The target is H/ACA ribonucleoprotein complex subunit 2, from Delphacidae.

Target sequence: MEDVTIKQEPMDAEEMNGANVSIRDLSYDAKLKFVNAIAKPMADKKMSKKLLKLLKKAKSHSSKDSVRHSLKDVQRRLLRKEKGIVVLAGNVSPIDLYTHFPILCEENNVPYCFVPTRDDLGQAMGFSHMGPVCVLIKPEADYQELYDECWEKLKLLPTPV

Starting binder: SREEVWRVFEMYVFDTLEFFKNGEISKKFAIYVVRLNVREGKKAGADPERIERLKNRVLSEIQ

The predicted pose of the binder on its target:
Amino acid sequence: MEDVTIKQEPMDAEEMNGANVSIRDLSYDAKLKFVNAIAKPMADKKMSKKLLKLLKKAKSHSSKDSVRHSLKDVQRRLLRKEKGIVVLAGNVSPIDLYTHFPILCEENNVPYCFVPTRDDLGQAMGFSHMGPVCVLIKPEADYQELYDECWEKLKLLPTPV
Amino acid sequence: SREEVWRVFEMYVFDTLEFFKNGEISKKFAIYVVRLNVREGKKAGADPERIERLKNRVLSEIQ
């Protein structure tokens, strides 16, 4: 393998050399260049890491209800007043497809924030290059302490009113 | 695209109506969410005449 197999390397790539251009490989600060100005509140680097760790733990815990991630499913769960933490991607175009989610979250007392990119969410969930645009993370015993920490920190973020 | 934005907001509005008809949300909340989705759908680029007709149809079924 090492010798060569295949891995990969594929060719990845890279067109260009200089261009290792996958968004998922960018630094946090470089990712912010792709974030929509209305994606607020935005988790800072430390909070983003913590939320993505929570998402990874929730996704890898085999319960099928720990993480929900389609626009339809997240809205339906907010309409049902289900509890959880909502995390939104800040680089979606058009981001307006879910700009009402913060308002629904406020109505339901569901803490929420944005992370820079959908690739961040996808990587945490083990998805391919195209990650989800939003997720709802439900509490479970296996990660309850991390969930509660995130929940409390998100409740302290200023909301854009 | 504009058609994709319309289909997403149409889905949001019809899901809200469904939840009202199933008794899962109150009339007041359903009307609020329908109006919110219509407002946000216009801002997102859905055809304003189409979404206004959808609002009127759905609100008449709620009210």

Every structure and binding outcome here is computed, and none has been measured.

## Step 1: V5→W, K43→H

The binder's V5, in helix 1, rests against target L97, while K43, in helix 2, only grazes target D96. It seems from the prediction that this variant binds less strongly than the incumbent, our starting design. The model cannot place it reliably. Tryptophan may be too bulky here, but either swap could be responsible.

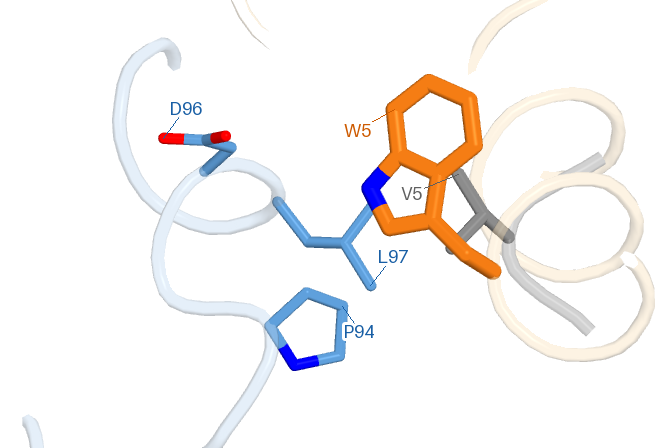
V5→W beside target P94, D96 and L97, with the old side chain gray, the new one orange and target residues blue. In every panel, a dashed line is a polar contact in that particular model; the discussion ignores those that don't recur across predictions.

## Step 2: V8→E, E18→K, F19→L, A44→Y

Binder V8 touches target L97, E18 pairs with target R76, F19 lies across target R76, L79 and R80, and A44 meets target D96. Given these swaps, the model expects diminished binding. No dependable pose emerges. Turning a salt bridge into like charges is one suspect, and putting a carboxylate against leucine is another.

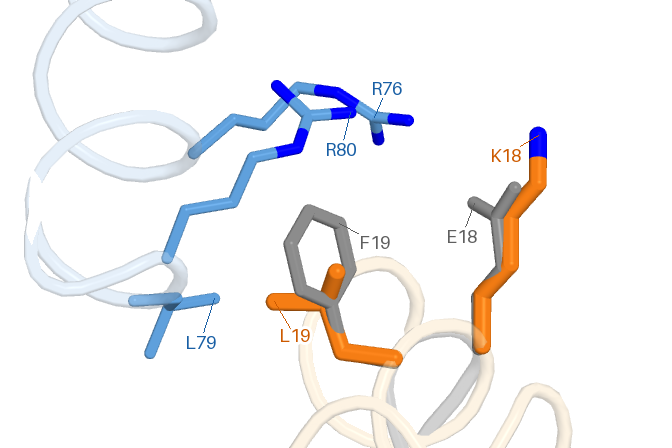
F19→L and E18→K, laid onto the earlier design's pose, with target R76, L79 and R80.

## Step 3: M11→Q, N37→H

Binder M11 leans on target K72, and N37 hydrogen-bonds to target H100. My read on the prediction is a probable loss in affinity. The docking is uncertain, so I can only guess that histidine cannot reproduce the amide's bond, or that glutamine covers the lysine's stem less well.

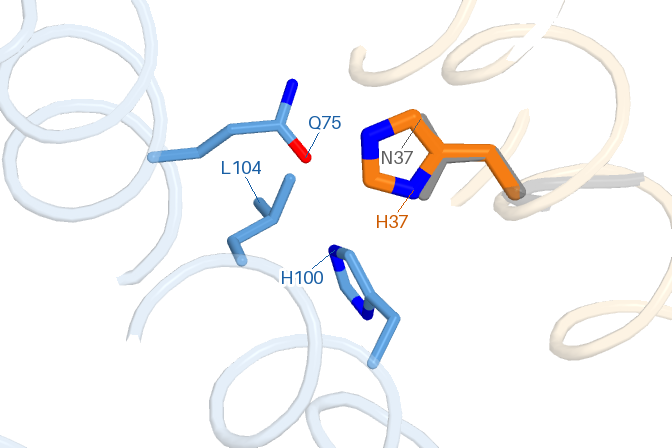
N37→H, laid onto the earlier design's pose, with target Q75, H100 and L104.

## Step 4: F9→D, D15→Q

Binder F9 contacts target L97, while D15 forms salt bridges with target K72 and R76. This variant seems, in the model, to bind less strongly than the incumbent. Its placement is unreliable, but both swaps look costly: one puts charge at a hydrophobic contact, and the other removes an acid from a basic patch.

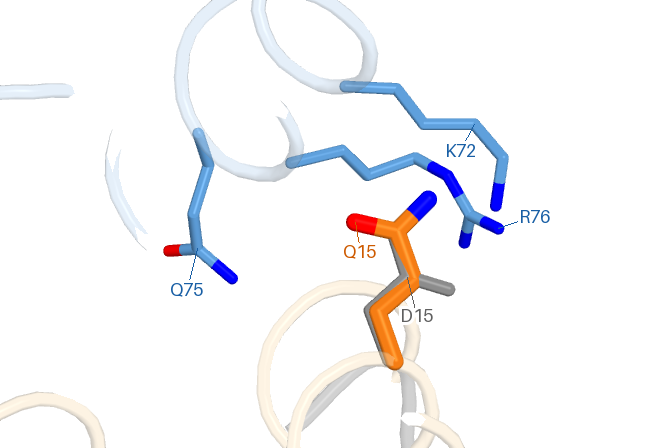
D15→Q, laid onto the earlier design's pose, with target K72, Q75 and R76.

## Step 5: N37→G

This swap alone removes the binder side chain that bonds to target H100. The model expects diminished binding and finds no convincing pose. Glycine offers no side-chain bond and tends to destabilize helices, and either effect could matter.

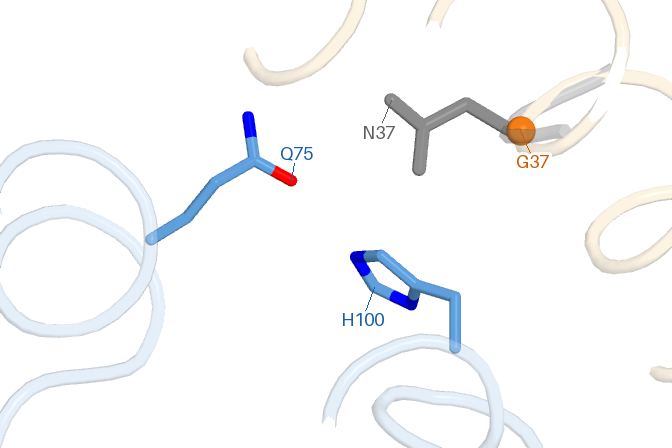
N37→G, laid onto the earlier design's pose, with target Q75 and H100.

## Step 6: F29→Q, E40→D

In the binder's helix 2, F29 lies against target K81, and E40 hydrogen-bonds to target T99 while touching H100. I read the prediction as a probable loss in affinity. The pose is too uncertain to interpret, though aspartate may fall short of its partners and glutamine gives up an aromatic surface.

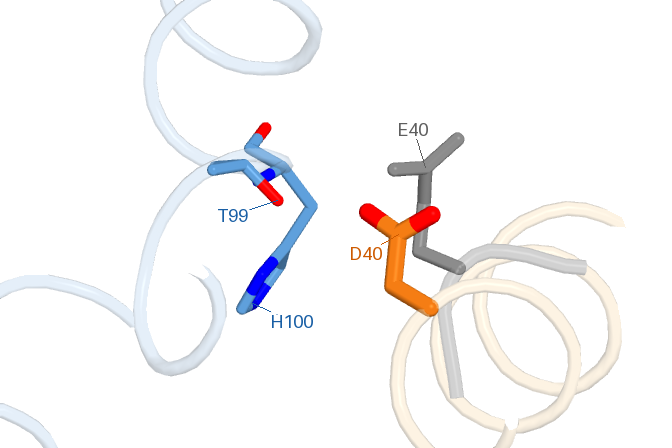
E40→D beside target T99 and H100.

## Step 7: Y12→A, F29→Y

Binder Y12 nestles among target L71, Q75, H100 and F101, with hydrogen bonds to Q75 and the L97 backbone. Binder F29 borders target K81. This variant seems, by the model, to bind less strongly than the incumbent. There is no trustworthy pose, but I suspect the emptied pocket more than the added hydroxyl.

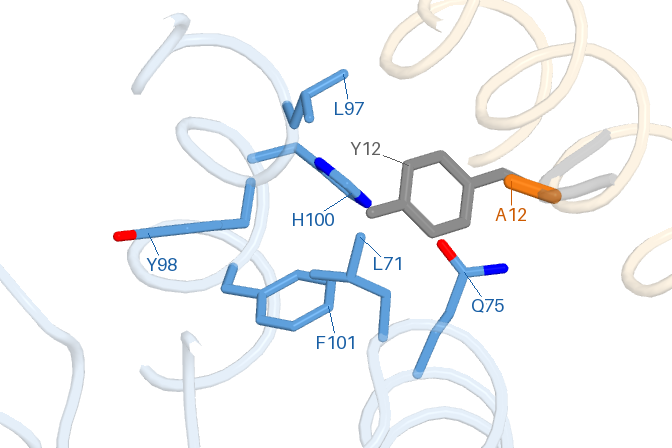
Y12→A, laid onto the earlier design's pose, with target L71, Q75, L97, Y98, H100 and F101.

## Step 8: E40→M

Binder E40 bonds to target T99 and touches H100. Given methionine here, the model expects improved binding, and this variant becomes the incumbent. M40 lies against both residues without the hydrogen bond, while binder L36 loses target L104. A long, nonpolar side chain probably suits this spot by sparing the cost of burying a charge.

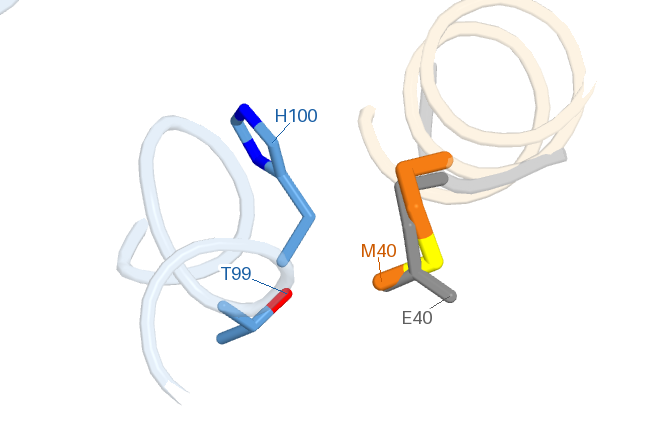
E40→M beside target T99 and H100.

## Step 9: F19→M, Y32→H

Binder F19 spans target R76, L79 and R80, and Y32 touches and hydrogen-bonds to target E107. My read is probably a large gain in predicted affinity, and both swaps carry forward.

M19 and H32 keep those same contacts. Elsewhere, binder T16 gains a bond to target Q75, I25 reaches target L79 and F9 reaches target H100, although D15 loses its bridge to target K72. Smaller side chains may let the helices settle closer, but neither swap can be credited alone.

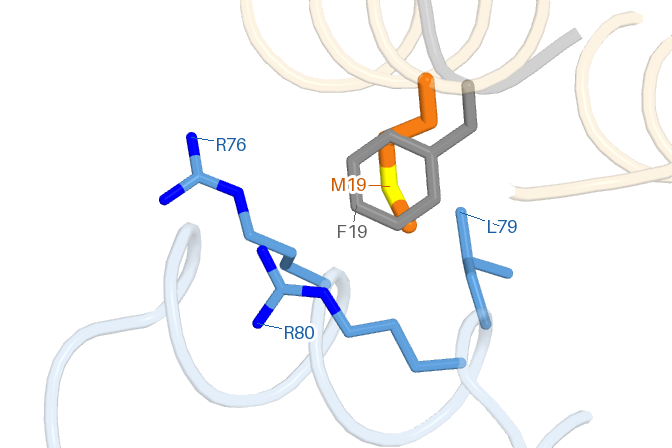
F19→M beside target R76, L79 and R80.

## Step 10: Y12→F, F29→Y

Binder Y12 fills its pocket and bonds to target Q75 and L97, while F29 now touches target L79 and K81. It seems this variant is predicted to bind more strongly than the incumbent, which it replaces. F12 keeps the pocket contacts without the hydrogen bonds, and Y29 keeps its neighbors. The ring at 12 apparently matters more than its hydroxyl, though the gain could come from either swap.

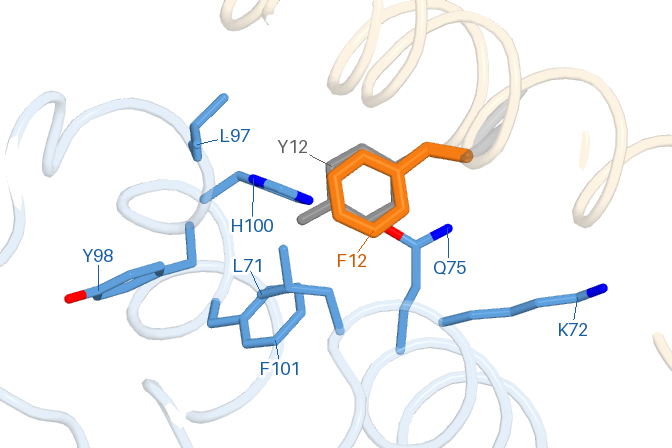
Y12→F among target L71, K72, Q75, L97, Y98, H100 and F101.

## Step 11: F12→W

Binder F12 sits among target L71, Q75, H100 and F101. Given tryptophan, the model expects sharply diminished binding. W12 adds contact with target K72 and a bond to the L97 backbone, and binder D15 regains its K72 bridge. But binder F9, M11 and T16 lose their holds on target H100, K72 and Q75, respectively. The larger ring probably pushes helix 1 out of position.

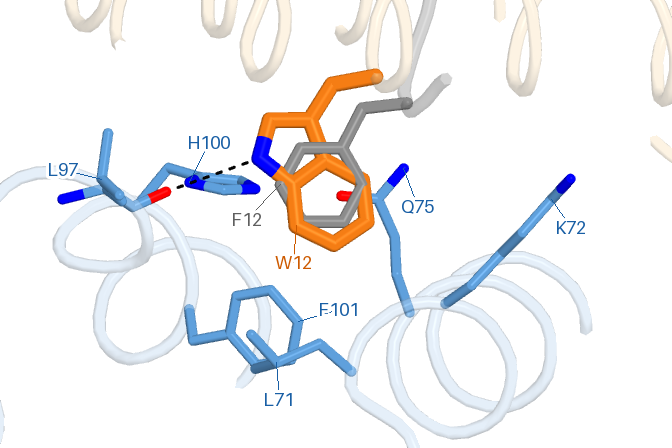
F12→W among target L71, K72, Q75, L97, H100 and F101.

## Step 12: A44→H

Binder A44 touches target D96. I read the prediction as probably no real difference, so the incumbent stays. H44 also reaches target T99, and binder V5 picks up target P94, but F9 leaves the interface and M19 loses target R80. The gains and losses may simply cancel.

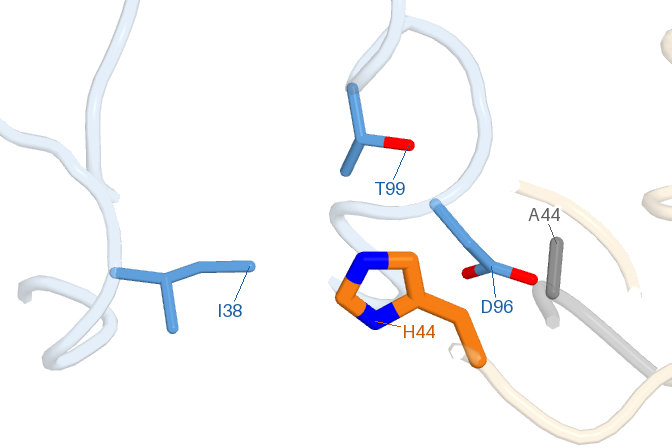
A44→H with target I38, D96 and T99.

## Step 13: M11→W, H32→R, V33→I, M40→V

Binder M11 touches target K72, H32 bonds to target E107, V33 meets target L79, and M40 covers target T99 and H100. This variant seems, in the model, to bind far less strongly than the incumbent. R32 makes a salt bridge to E107 and I33 keeps L79, but W11 finds no stable partner, V40 loses T99, and binder T16 loses its bond to Q75. The lost contacts plausibly outweigh the new charge pair.

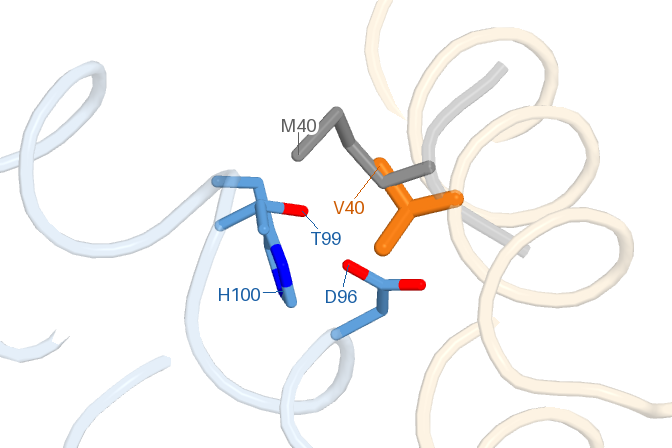
M40→V beside target D96, T99 and H100.

## Step 14: V5→A, V8→N, F14→L, N37→Q

Binder V5 and V8 both touch target L97, F14 has no consistent partner, and N37 bonds to target H100. Given these swaps, the model expects improved binding, and all join the incumbent.

A5 and binder E4 now meet target I95, and N8 bonds to target D96, while L14 stays clear and the L97 contacts disappear. Q37 bonds to both target Q75 and H100. The longer amide and a reseated start to helix 1 may both help, but their effects cannot be separated.

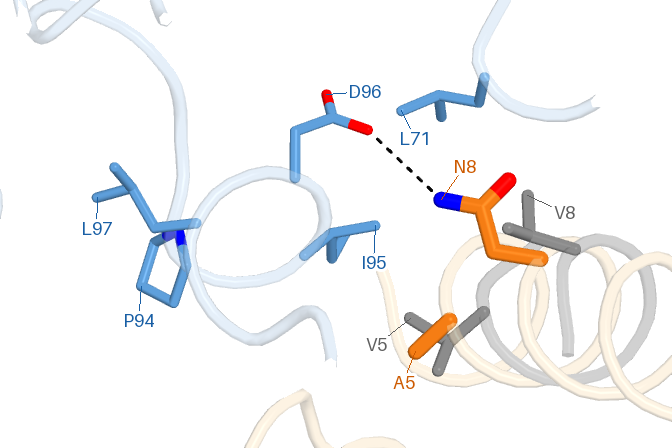
V8→N and V5→A with target L71, P94, I95, D96 and L97.

## Step 15: L36→F, M40→F, K43→R, A44→V

Along helix 2, binder L36 touches target I103, M40 covers target Y98, T99 and H100, K43 meets target Y98, and A44 meets target I95. My read is probably a large loss in predicted affinity.

F36 adds H100, F40 trades Y98 for I103, V44 moves to Y98, and R43 disengages. In helix 1, binder E4, N8 and M11 lose their partners, which suggests that the combined bulk shifts the whole binder.

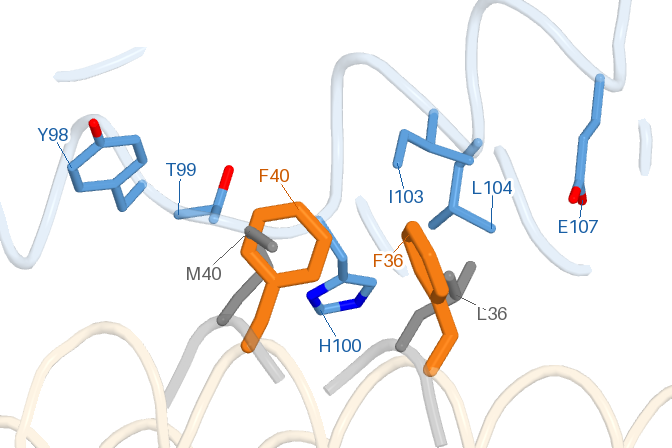
M40→F and L36→F with target Y98, T99, H100, I103, L104 and E107.

## Step 16: F12→M, Q37→E

Binder F12 occupies the pocket lined by target L71, Q75, H100 and F101, and Q37 bonds to Q75 and H100. This variant seems, by the model, to bind far less strongly than the incumbent. M12 no longer reaches L71, E37 touches H100 but loses the hydrogen bonds, and binder N8 and M11 lose their partners too. An underfilled pocket and an unpaired charge are both plausible causes.

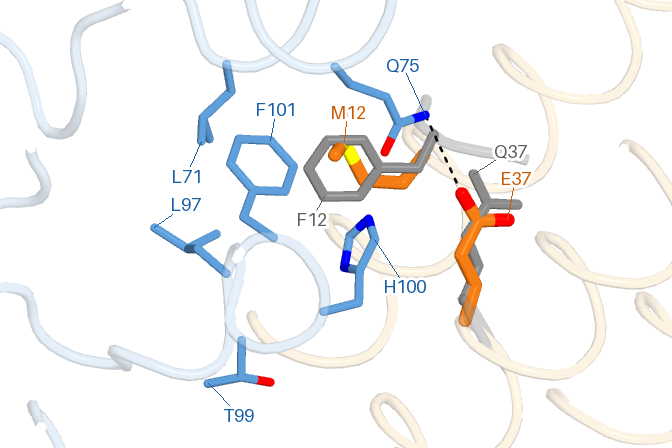
F12→M and Q37→E with target L71, Q75, L97, T99, H100 and F101.

## What the predictions favor

The best design comes from step 14. It has a confidently modelled interface and is predicted to bind far better than the start.

Final binder: SREEAWRNFEMFVLDTLEMFKNGEISKKYAIHVVRLQVRMGKKAGADPERIERLKNRVLSEIQ

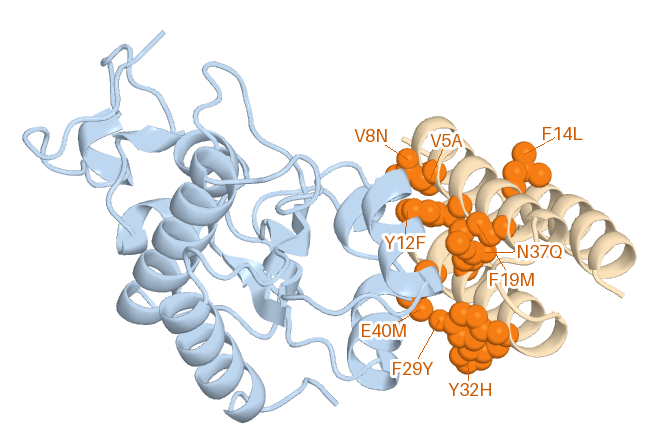
The final complex, with the target pale blue, the binder pale orange and side chains that differ from the start as orange spheres.

At the center, the predictions favor a single aromatic ring at binder position 12, filling the pocket of target L71, Q75, H100 and F101. Beside it they favor a neutral amide at 37 bonding to Q75 and H100, and a long, flexible, nonpolar methionine at 40 across target Y98, T99 and H100.

Around that core, the best design meets target R76 and R80 with acids at binder 15, 18 and 24, and covers target L79 with M19, I25, Y29 and V33. Binder M11 leans on target K72, while N8, T16 and H32 hydrogen-bond to target D96, Q75 and E107, respectively. Small residues at 5 and 44 sit against target I95. Many of these choices are tested only in groups, or never varied.

The clearest things to avoid are tryptophan at 12 and glycine at 37. Grouped swaps also argue against shrinking 12, shortening 40, removing the acids facing R76, and piling bulk onto helix 2. In these predictions, an extra hydrogen bond or salt bridge does not pay when neighboring contacts are lost.